Client: What is the target, and how does the starting design sit on it?

Consultant: It is a VOC domain-containing protein from Marinomonas, possibly just one domain of it. Every structure, gain, loss and tie here is a computed estimate, not a measurement.

Client: The target sequence is: MIKRFDGMVLTVSDVVRSQAFYKTVFNMEPITEGSCKGVRFEEQTIWLQSIGEELRHHALEGASHIVLLTILPPETLSEHFQSLQVELLEPPKDQGTFVMFLMHDLDRNLIAVKSLKQDD

The starting minibinder, 68 residues long, is: SSIRAIAKRAFAPGYTDEELVEILEEDIPELERMLAEEDDSRYRSNIKMLLMILRGKLARTIQRVANQ

The two are predicted to dock like this:
């Protein structure tokens, strides 16, 4: 039985700059394990791989779509992203139980952030 | 959760900047206390995220008050 989603590999142009982006925007912790670098949040890891270091199935820049969930309310996220001058691809979208914020990382990977409107 | 309650209060409309400084100066120490007592890694991560956000908001709000 699969216990949990443990992580993913994301293709980026500059690993260190991407670590800084994910730390600054999402407070994910930069990590290094051996020769591998990434960011970690909760029990999950996003491993960051340079475009020239891809091993088998080469991904184009921007090929990934990451969906994140936060318990922080939409008004908090809206101001946070604005203060960091994060460009949203569209106005925040109300989808019933959550508001969705859509953005790019530094390499045009798509990030959707789901923010819960109400407590459980 | 108390994290959501703190966030909802800090981002509610209708405060003057001076009122907001007072609210944030209350909330930040409360989150710091909660972080010091919390053992669950997921809950700690949420507290750290909100602390980062509120510290930034406080700094910007103080600057606005100073510029009045």
């Amino acid at each position: 039985m699969i216990k949990r989603f443990d992580g993913m590999v994301l293709t980026v142009s500059d690993v260190v700059r991407s670590q800084a982006f994910y730390k600054t925007v999402f407070n994910m912790e930069p990590i290094t394990e051996g020769s591998c670098k990434g960011v970690r949040f909760e029990e999950q890891t996003i491993w960051l791989q340079s475009i020239g270091e891809e091993l088998r199935h080469h991904a184009l820049e921007g090929a990934s779509h990451i969906v994140l969930l936060t318990i922080l309310p939409p008004e908090t996220l809206s101001e946070h992203f604005q203060s960091l001058q994060v460009e949203l691809l569209e106005p925040p979208k109300d989808q019933g139980t959550f508001v969705m914020f859509l953005m790019h990382d530094l390499d045009r990977n798509l990030i959707a952030v789901k923010s819960l409107k109400q407590d459980d | 959760s108390s994290i959501r309650a703190i966030a909802k209060r800090a981002f509610a409309p209708g405060y003057t900047d001076e009122e907001l400084v007072e609210i944030l100066e209350e909330d930040i120490p409360e989150l710091e206390r909660m972080l010091a007592e919390e053992d669950d890694s997921r809950y700690r991560s949420n507290i750290k995220m909100l602390l980062m956000i509120l510290r930034g908001k406080l700094a910007r709000t103080i600057q606005r008050v100073a510029n009045q």

Consultant: The binder docks through helices 1 and 3. From helix 1, R4 hydrogen-bonds to the backbone of target I71, L116 and K117 and forms a salt bridge with D119, while A7 and K8 rest on target P73. From helix 3, M49, L50 and I53 cover target F26, L72, T76 and H80, and K57 and R60 pair with target E79.

Client: The first step makes two mutations, S to E at position 1 and K to R at position 57. Binder S1 only grazes target I71 and D119, while K57 has its salt bridge. What happens?

Consultant: The modelled interface deteriorates, so the start remains the current lead. R57 keeps the bridge and E1 makes no lasting contact. An acid near target D119 may be unwelcome, but neither mutation is isolated.

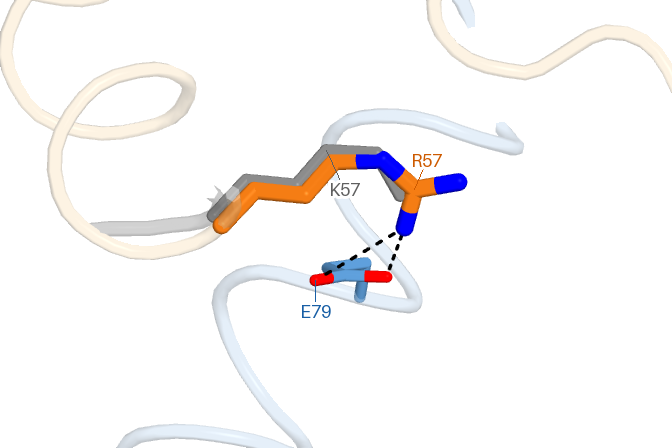
K to R at position 57 beside target E79, with the old side chain gray, the new one orange and target residues blue. These views use one predicted model apiece and draw its polar contacts as dashes; the discussion ignores those that don't recur across predictions.

Client: What about F to H at position 11? That helix 1 ring lies against target E75, T76 and E79.

Consultant: Predicted affinity rises, and this becomes the current lead. H11 keeps those neighbours and hydrogen-bonds to T76 and E79, while binder K8 gains a salt bridge to target E75. A polar ring probably suits this acidic patch better than a purely hydrophobic one.

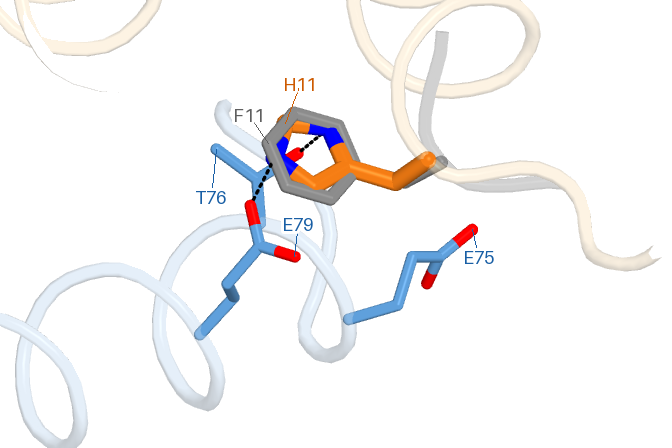
F to H at position 11, with target E75, T76 and E79.

Client: Next come H to F at position 11, replacing that hydrogen-bonding ring, and E to Q at position 25, a helix 2 residue off the interface.

Consultant: The pair scores below the current lead. F11 touches the same residues without the hydrogen bonds, and Q25 stays clear of the target. Those missing bonds are the likely cause.

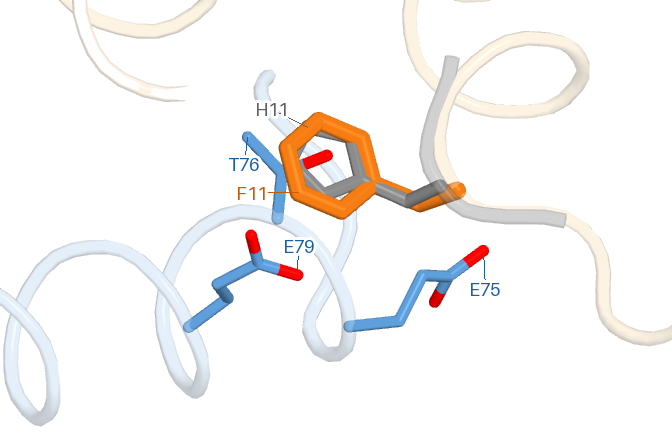
H to F at position 11, with target E75, T76 and E79.

Client: And R to V at position 60, where the arginine leans on target S83?

Consultant: That is predicted to bind far worse. V60 loses touch with the target, although binder M49 picks up target H80. Valine presumably lacks the reach, and it removes a positive charge near target E79.

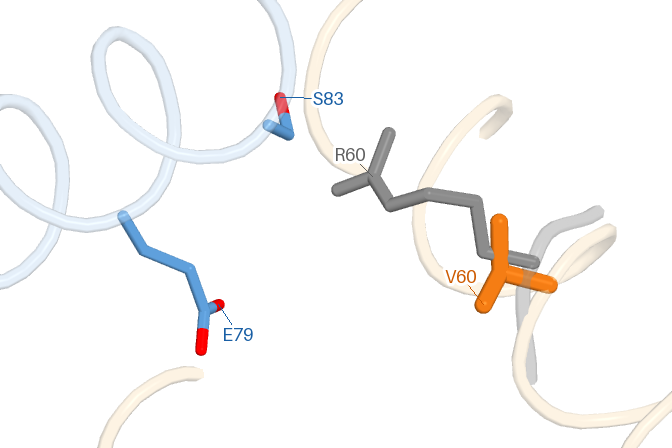
R to V at position 60, with target E79 and S83.

Client: Take S to H at position 45 with L to W at position 50. On helix 3, S45 touches target E42 and L50 touches target L72.

Consultant: This comes out far behind in the prediction, with no reliable docking to inspect. Tryptophan may be too bulky beside L72, though the histidine could contribute.

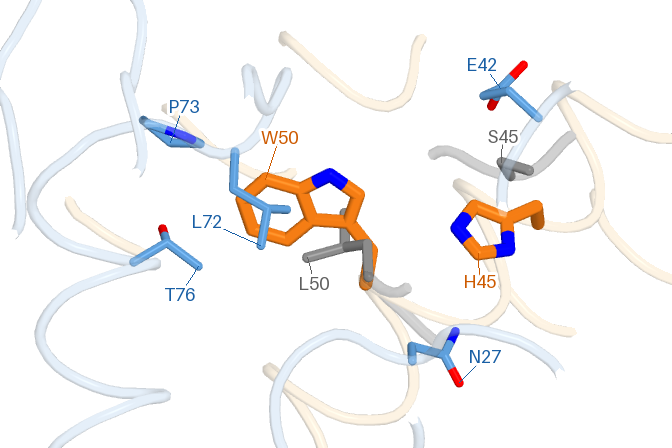
L to W at position 50 and S to H at position 45, with target N27, E42, L72, P73 and T76.

Client: How about M to H at position 52? The methionine lies against target N27.

Consultant: The modelled interface improves, giving a new current lead. H52 retains N27, reaches target T24 and hydrogen-bonds to its backbone. Binder K48 also gains a backbone hydrogen bond with target N27, and R60 bonds to target S83. Histidine likely helps by offering a donor that methionine's side chain lacks.

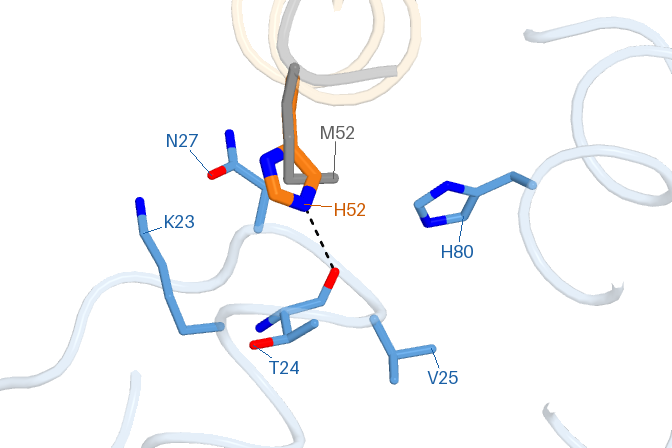
M to H at position 52, with target K23, T24, V25, N27 and H80.

Client: Now I to T at position 53, which sits against target T76 and H80.

Consultant: It scores far below the current lead, and the binder cannot be placed with confidence. A smaller, more polar side chain probably leaves this central spot poorly filled.

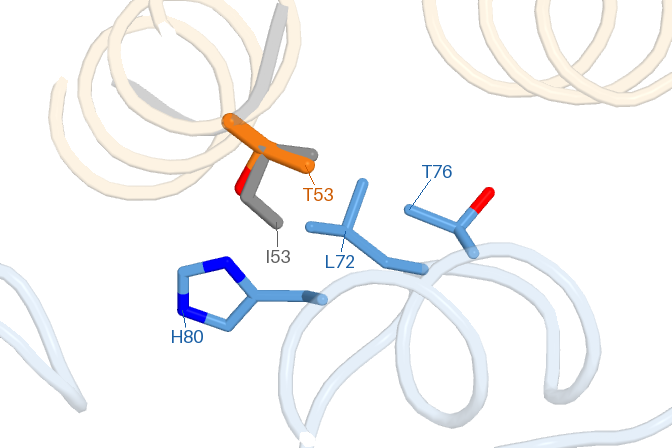
I to T at position 53, overlaid on the earlier design's pose, with target L72, T76 and H80.

Client: Suppose we make S to G at position 45, next to target E42, and H to M at position 52, where histidine bonds to target T24.

Consultant: Predicted affinity falls. G45 has no steady partner, M52 touches only N27, and the hydrogen bonds from binder K48 and R60 disappear. That undoes the earlier gains, which points toward position 52.

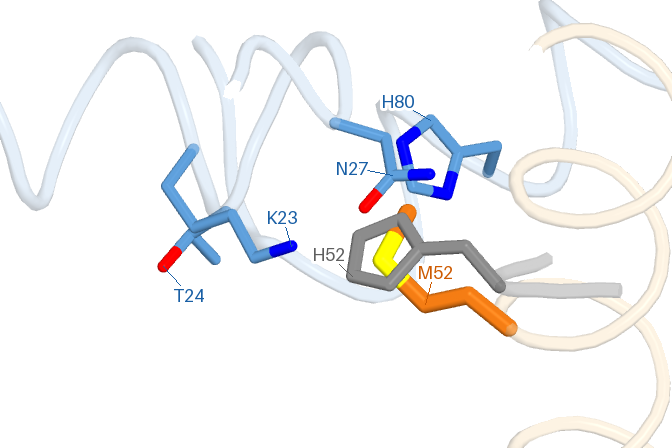
H to M at position 52, with target K23, T24, N27 and H80.

Client: What of I to L at position 53 with K to R at position 57? The originals contact target T76 and H80, and target E79, respectively.

Consultant: The variant is predicted to bind far worse, and its placement is uncertain. R57 keeps its bridge in the first step, so I suspect leucine's different branching, without being able to separate the two.

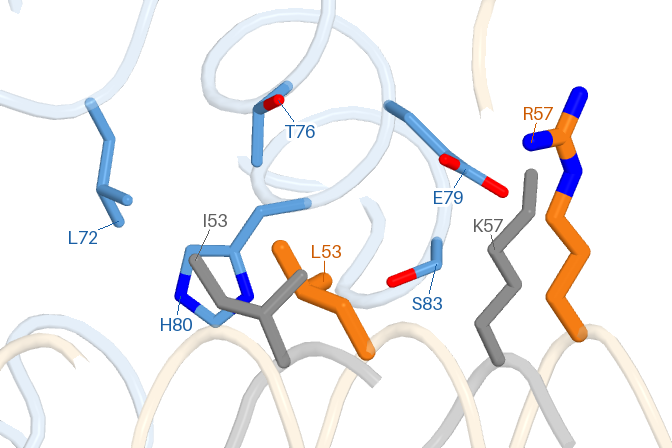
I to L at position 53 and K to R at position 57, with target L72, T76, E79, H80 and S83.

Client: Then H to Q at position 11 and I to R at position 53. H11 bonds to target T76 and E79, and I53 covers T76 and H80.

Consultant: The modelled interface deteriorates sharply, leaving no trustworthy arrangement. A long, charged arginine would plausibly fit badly in isoleucine's place. Glutamine's share is unknown.

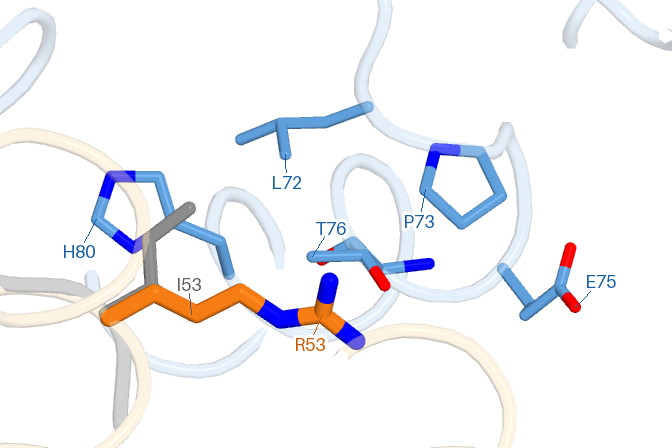
I to R at position 53, overlaid on the earlier design's pose, with target L72, P73, E75, T76 and H80.

Client: And I to V at position 53 alone, at that same contact with target T76 and H80?

Consultant: It comes out far behind in the prediction. V53 retains H80 but loses T76, and binder M49 leaves target N27. Valine is just one carbon smaller, so hydrophobicity alone seems insufficient: the exact shape appears to matter.

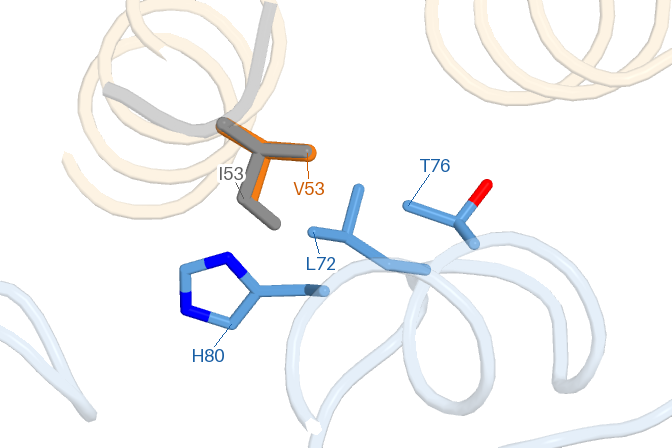
I to V at position 53, with target L72, T76 and H80.

Client: What does L to Y at position 50 do, where leucine meets target L72?

Consultant: Predicted affinity falls steeply, and no dependable binding mode emerges. Together with the tryptophan variant, this suggests there is little room for a large ring.

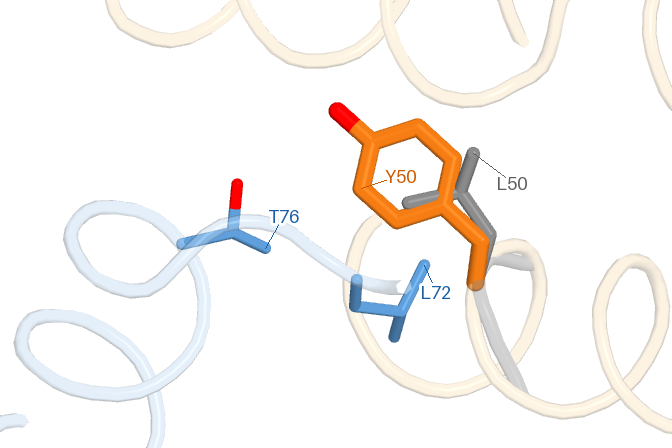
L to Y at position 50, with target L72 and T76.

Client: How does S to G at position 45 fare by itself? The serine touches target E42.

Consultant: It scores about level, so the current lead stays. G45 only brushes E42, implying that this contact contributes little. That also supports attributing the earlier paired loss to position 52.

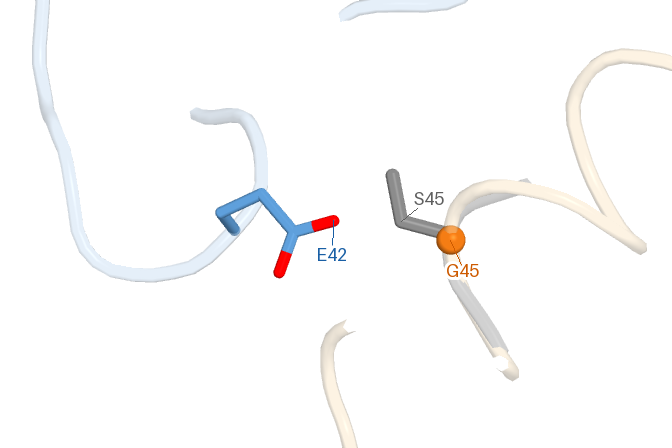
S to G at position 45, with target E42.

Client: Consider R to W at position 42 and N to F at position 46. Binder R42 lies against target E42, and N46 against target I71.

Consultant: The combination is predicted to bind worse. W42 hardly reaches E42, while F46 meets target T70 and I71. Binder S41 gains a hydrogen bond to target E42, Y43 meets I71, and M49 meets H80. Losing a positive charge near E42 may outweigh these additions, but the contacts don't settle it.

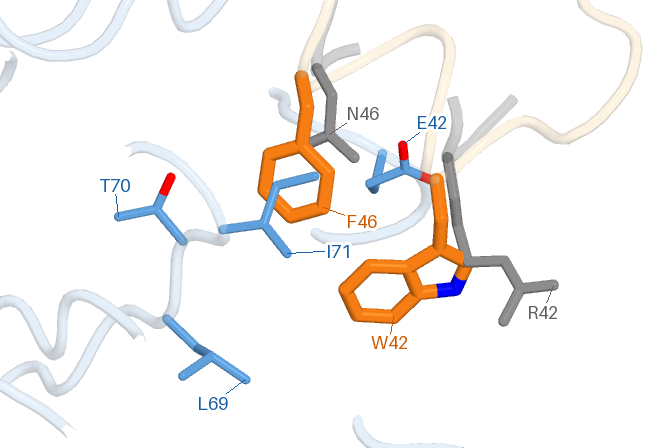
N to F at position 46 and R to W at position 42, with target E42, L69, T70 and I71.

Client: What about H to N at position 11, replacing the ring bonded to target T76 and E79?

Consultant: Predicted affinity holds roughly steady, and H11 stays. N11 hydrogen-bonds to the backbone of target E75 instead. Binder R4, A7 and Y43 gain contacts, while M49 loses target N27 and K57 loses its salt bridge. The site seems to accept more than one polar solution.

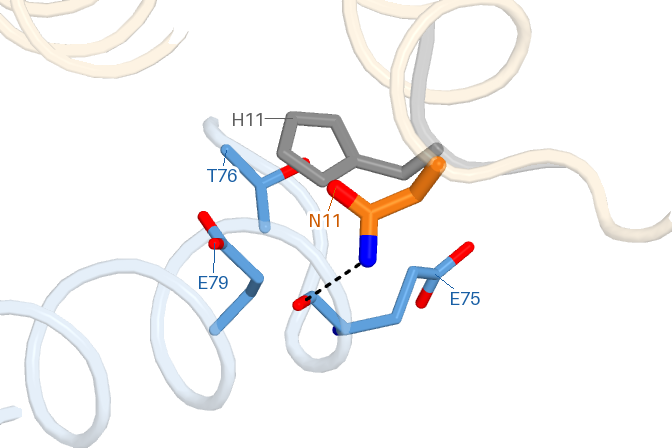
H to N at position 11, with target E75, T76 and E79.

Client: Next are R to E at position 4 and I to M at position 53. R4 grips the target backbone and D119, while I53 rests on target T76 and H80.

Consultant: They score far below the current lead, with no convincing complex. Glutamate cannot donate arginine's hydrogen bonds and should repel D119, while methionine changes a sensitive shape. Either could suffice.

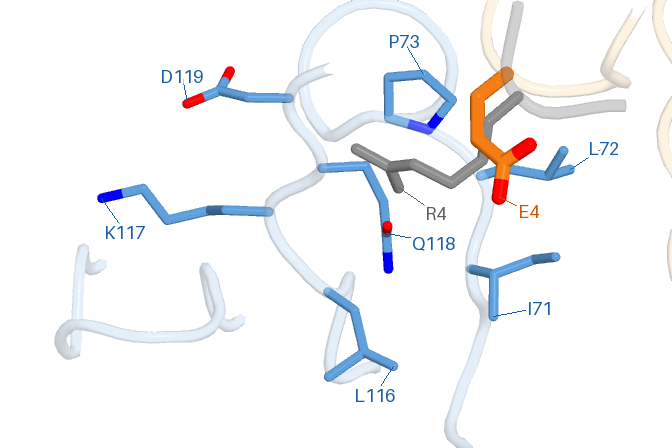
R to E at position 4, with target I71, L72, P73, L116, K117, Q118 and D119.

Client: And E to R at position 30 with N to A at position 46? E30, on helix 2, has no steady target contact, and N46 touches target I71.

Consultant: This comes out ahead in the prediction and becomes the current lead. A46 keeps I71 and binder Y43 joins it, though R60 loses a salt bridge to target E79. R30 stays off the target. Alanine may favor the helix and suit the nonpolar I71, while R30 could complement the acidic site from a distance. Neither earns the credit alone.

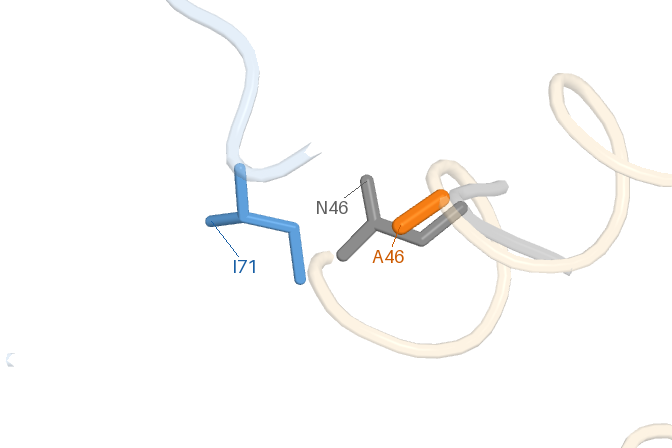
N to A at position 46, with target I71.

Client: On this background, what does S to G at position 45 do to the serine's contact with target E42?

Consultant: The modelled interface is essentially unchanged, and serine stays. Glycine again just skims E42, consistent with a minor contact.

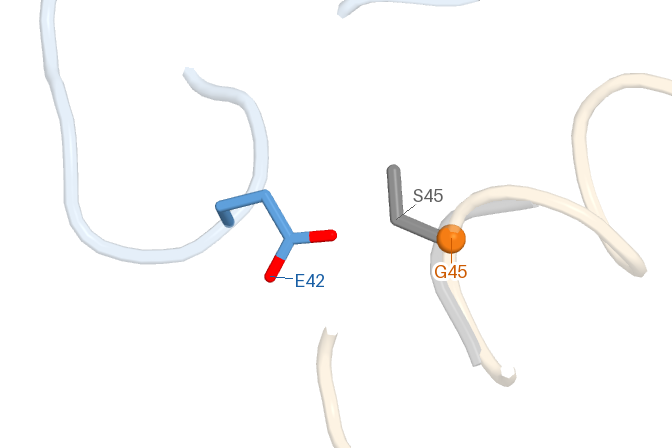
S to G at position 45, with target E42.

Client: How about Y to E at position 43 with S to T at position 45? They currently touch target I71 and E42, respectively.

Consultant: The prediction is roughly a tie, so neither is kept. E43 leaves the target, T45 hydrogen-bonds to target E42, and binder I3 meets target I71. The changes may offset each other, or all be small.

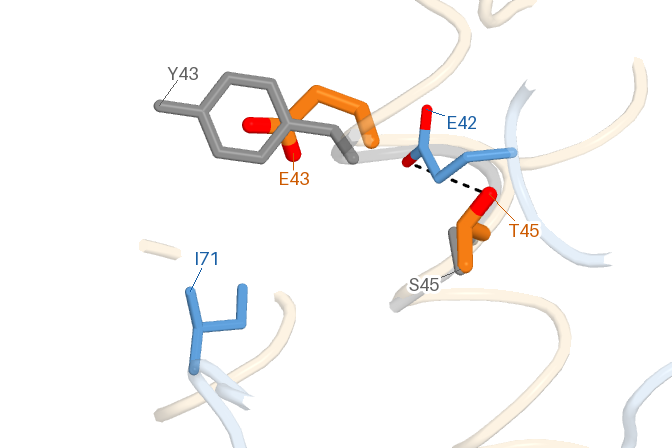
S to T at position 45 and Y to E at position 43, with target E42 and I71.

Client: Which design is best overall?

Consultant: The one carrying F to H at position 11, E to R at position 30, N to A at position 46 and M to H at position 52. It is predicted to bind far better than the start, with a confidently modelled interface.

Its sequence is: SSIRAIAKRAHAPGYTDEELVEILEEDIPRLERMLAEEDDSRYRSAIKMLLHILRGKLARTIQRVANQ

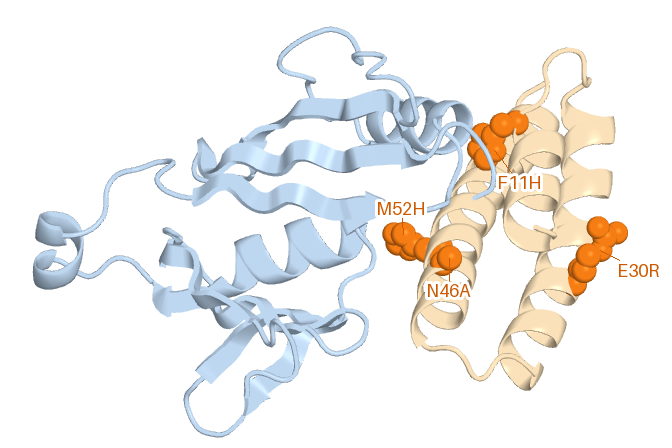
The whole final complex, with the target pale blue, the binder pale orange and side chains that differ from the start as orange spheres.

Client: So what does this target want from a binder?

Consultant: The predictions favor a closely fitted hydrophobic centre on helix 3: I53 against target T76 and H80, L50 against target L72, and M49 beside them, though M49 is never varied. Around it they favor hydrogen-bonding side chains, with histidine or asparagine at binder position 11 for target E75, T76 and E79, and histidine at 52 for the target T24 backbone.

They also support keeping the long, positive R60 near target S83. Binder R4 facing target D119 and K57 facing target E79 look useful too, but are only changed in pairs. A46 and R30 are favored together, and position 45 tolerates small residues.

The changes to avoid, by these predictions, are reshaping I53, putting large aromatics at 50, shortening R60 to valine, and returning positions 11 and 52 to their original nonpolar side chains.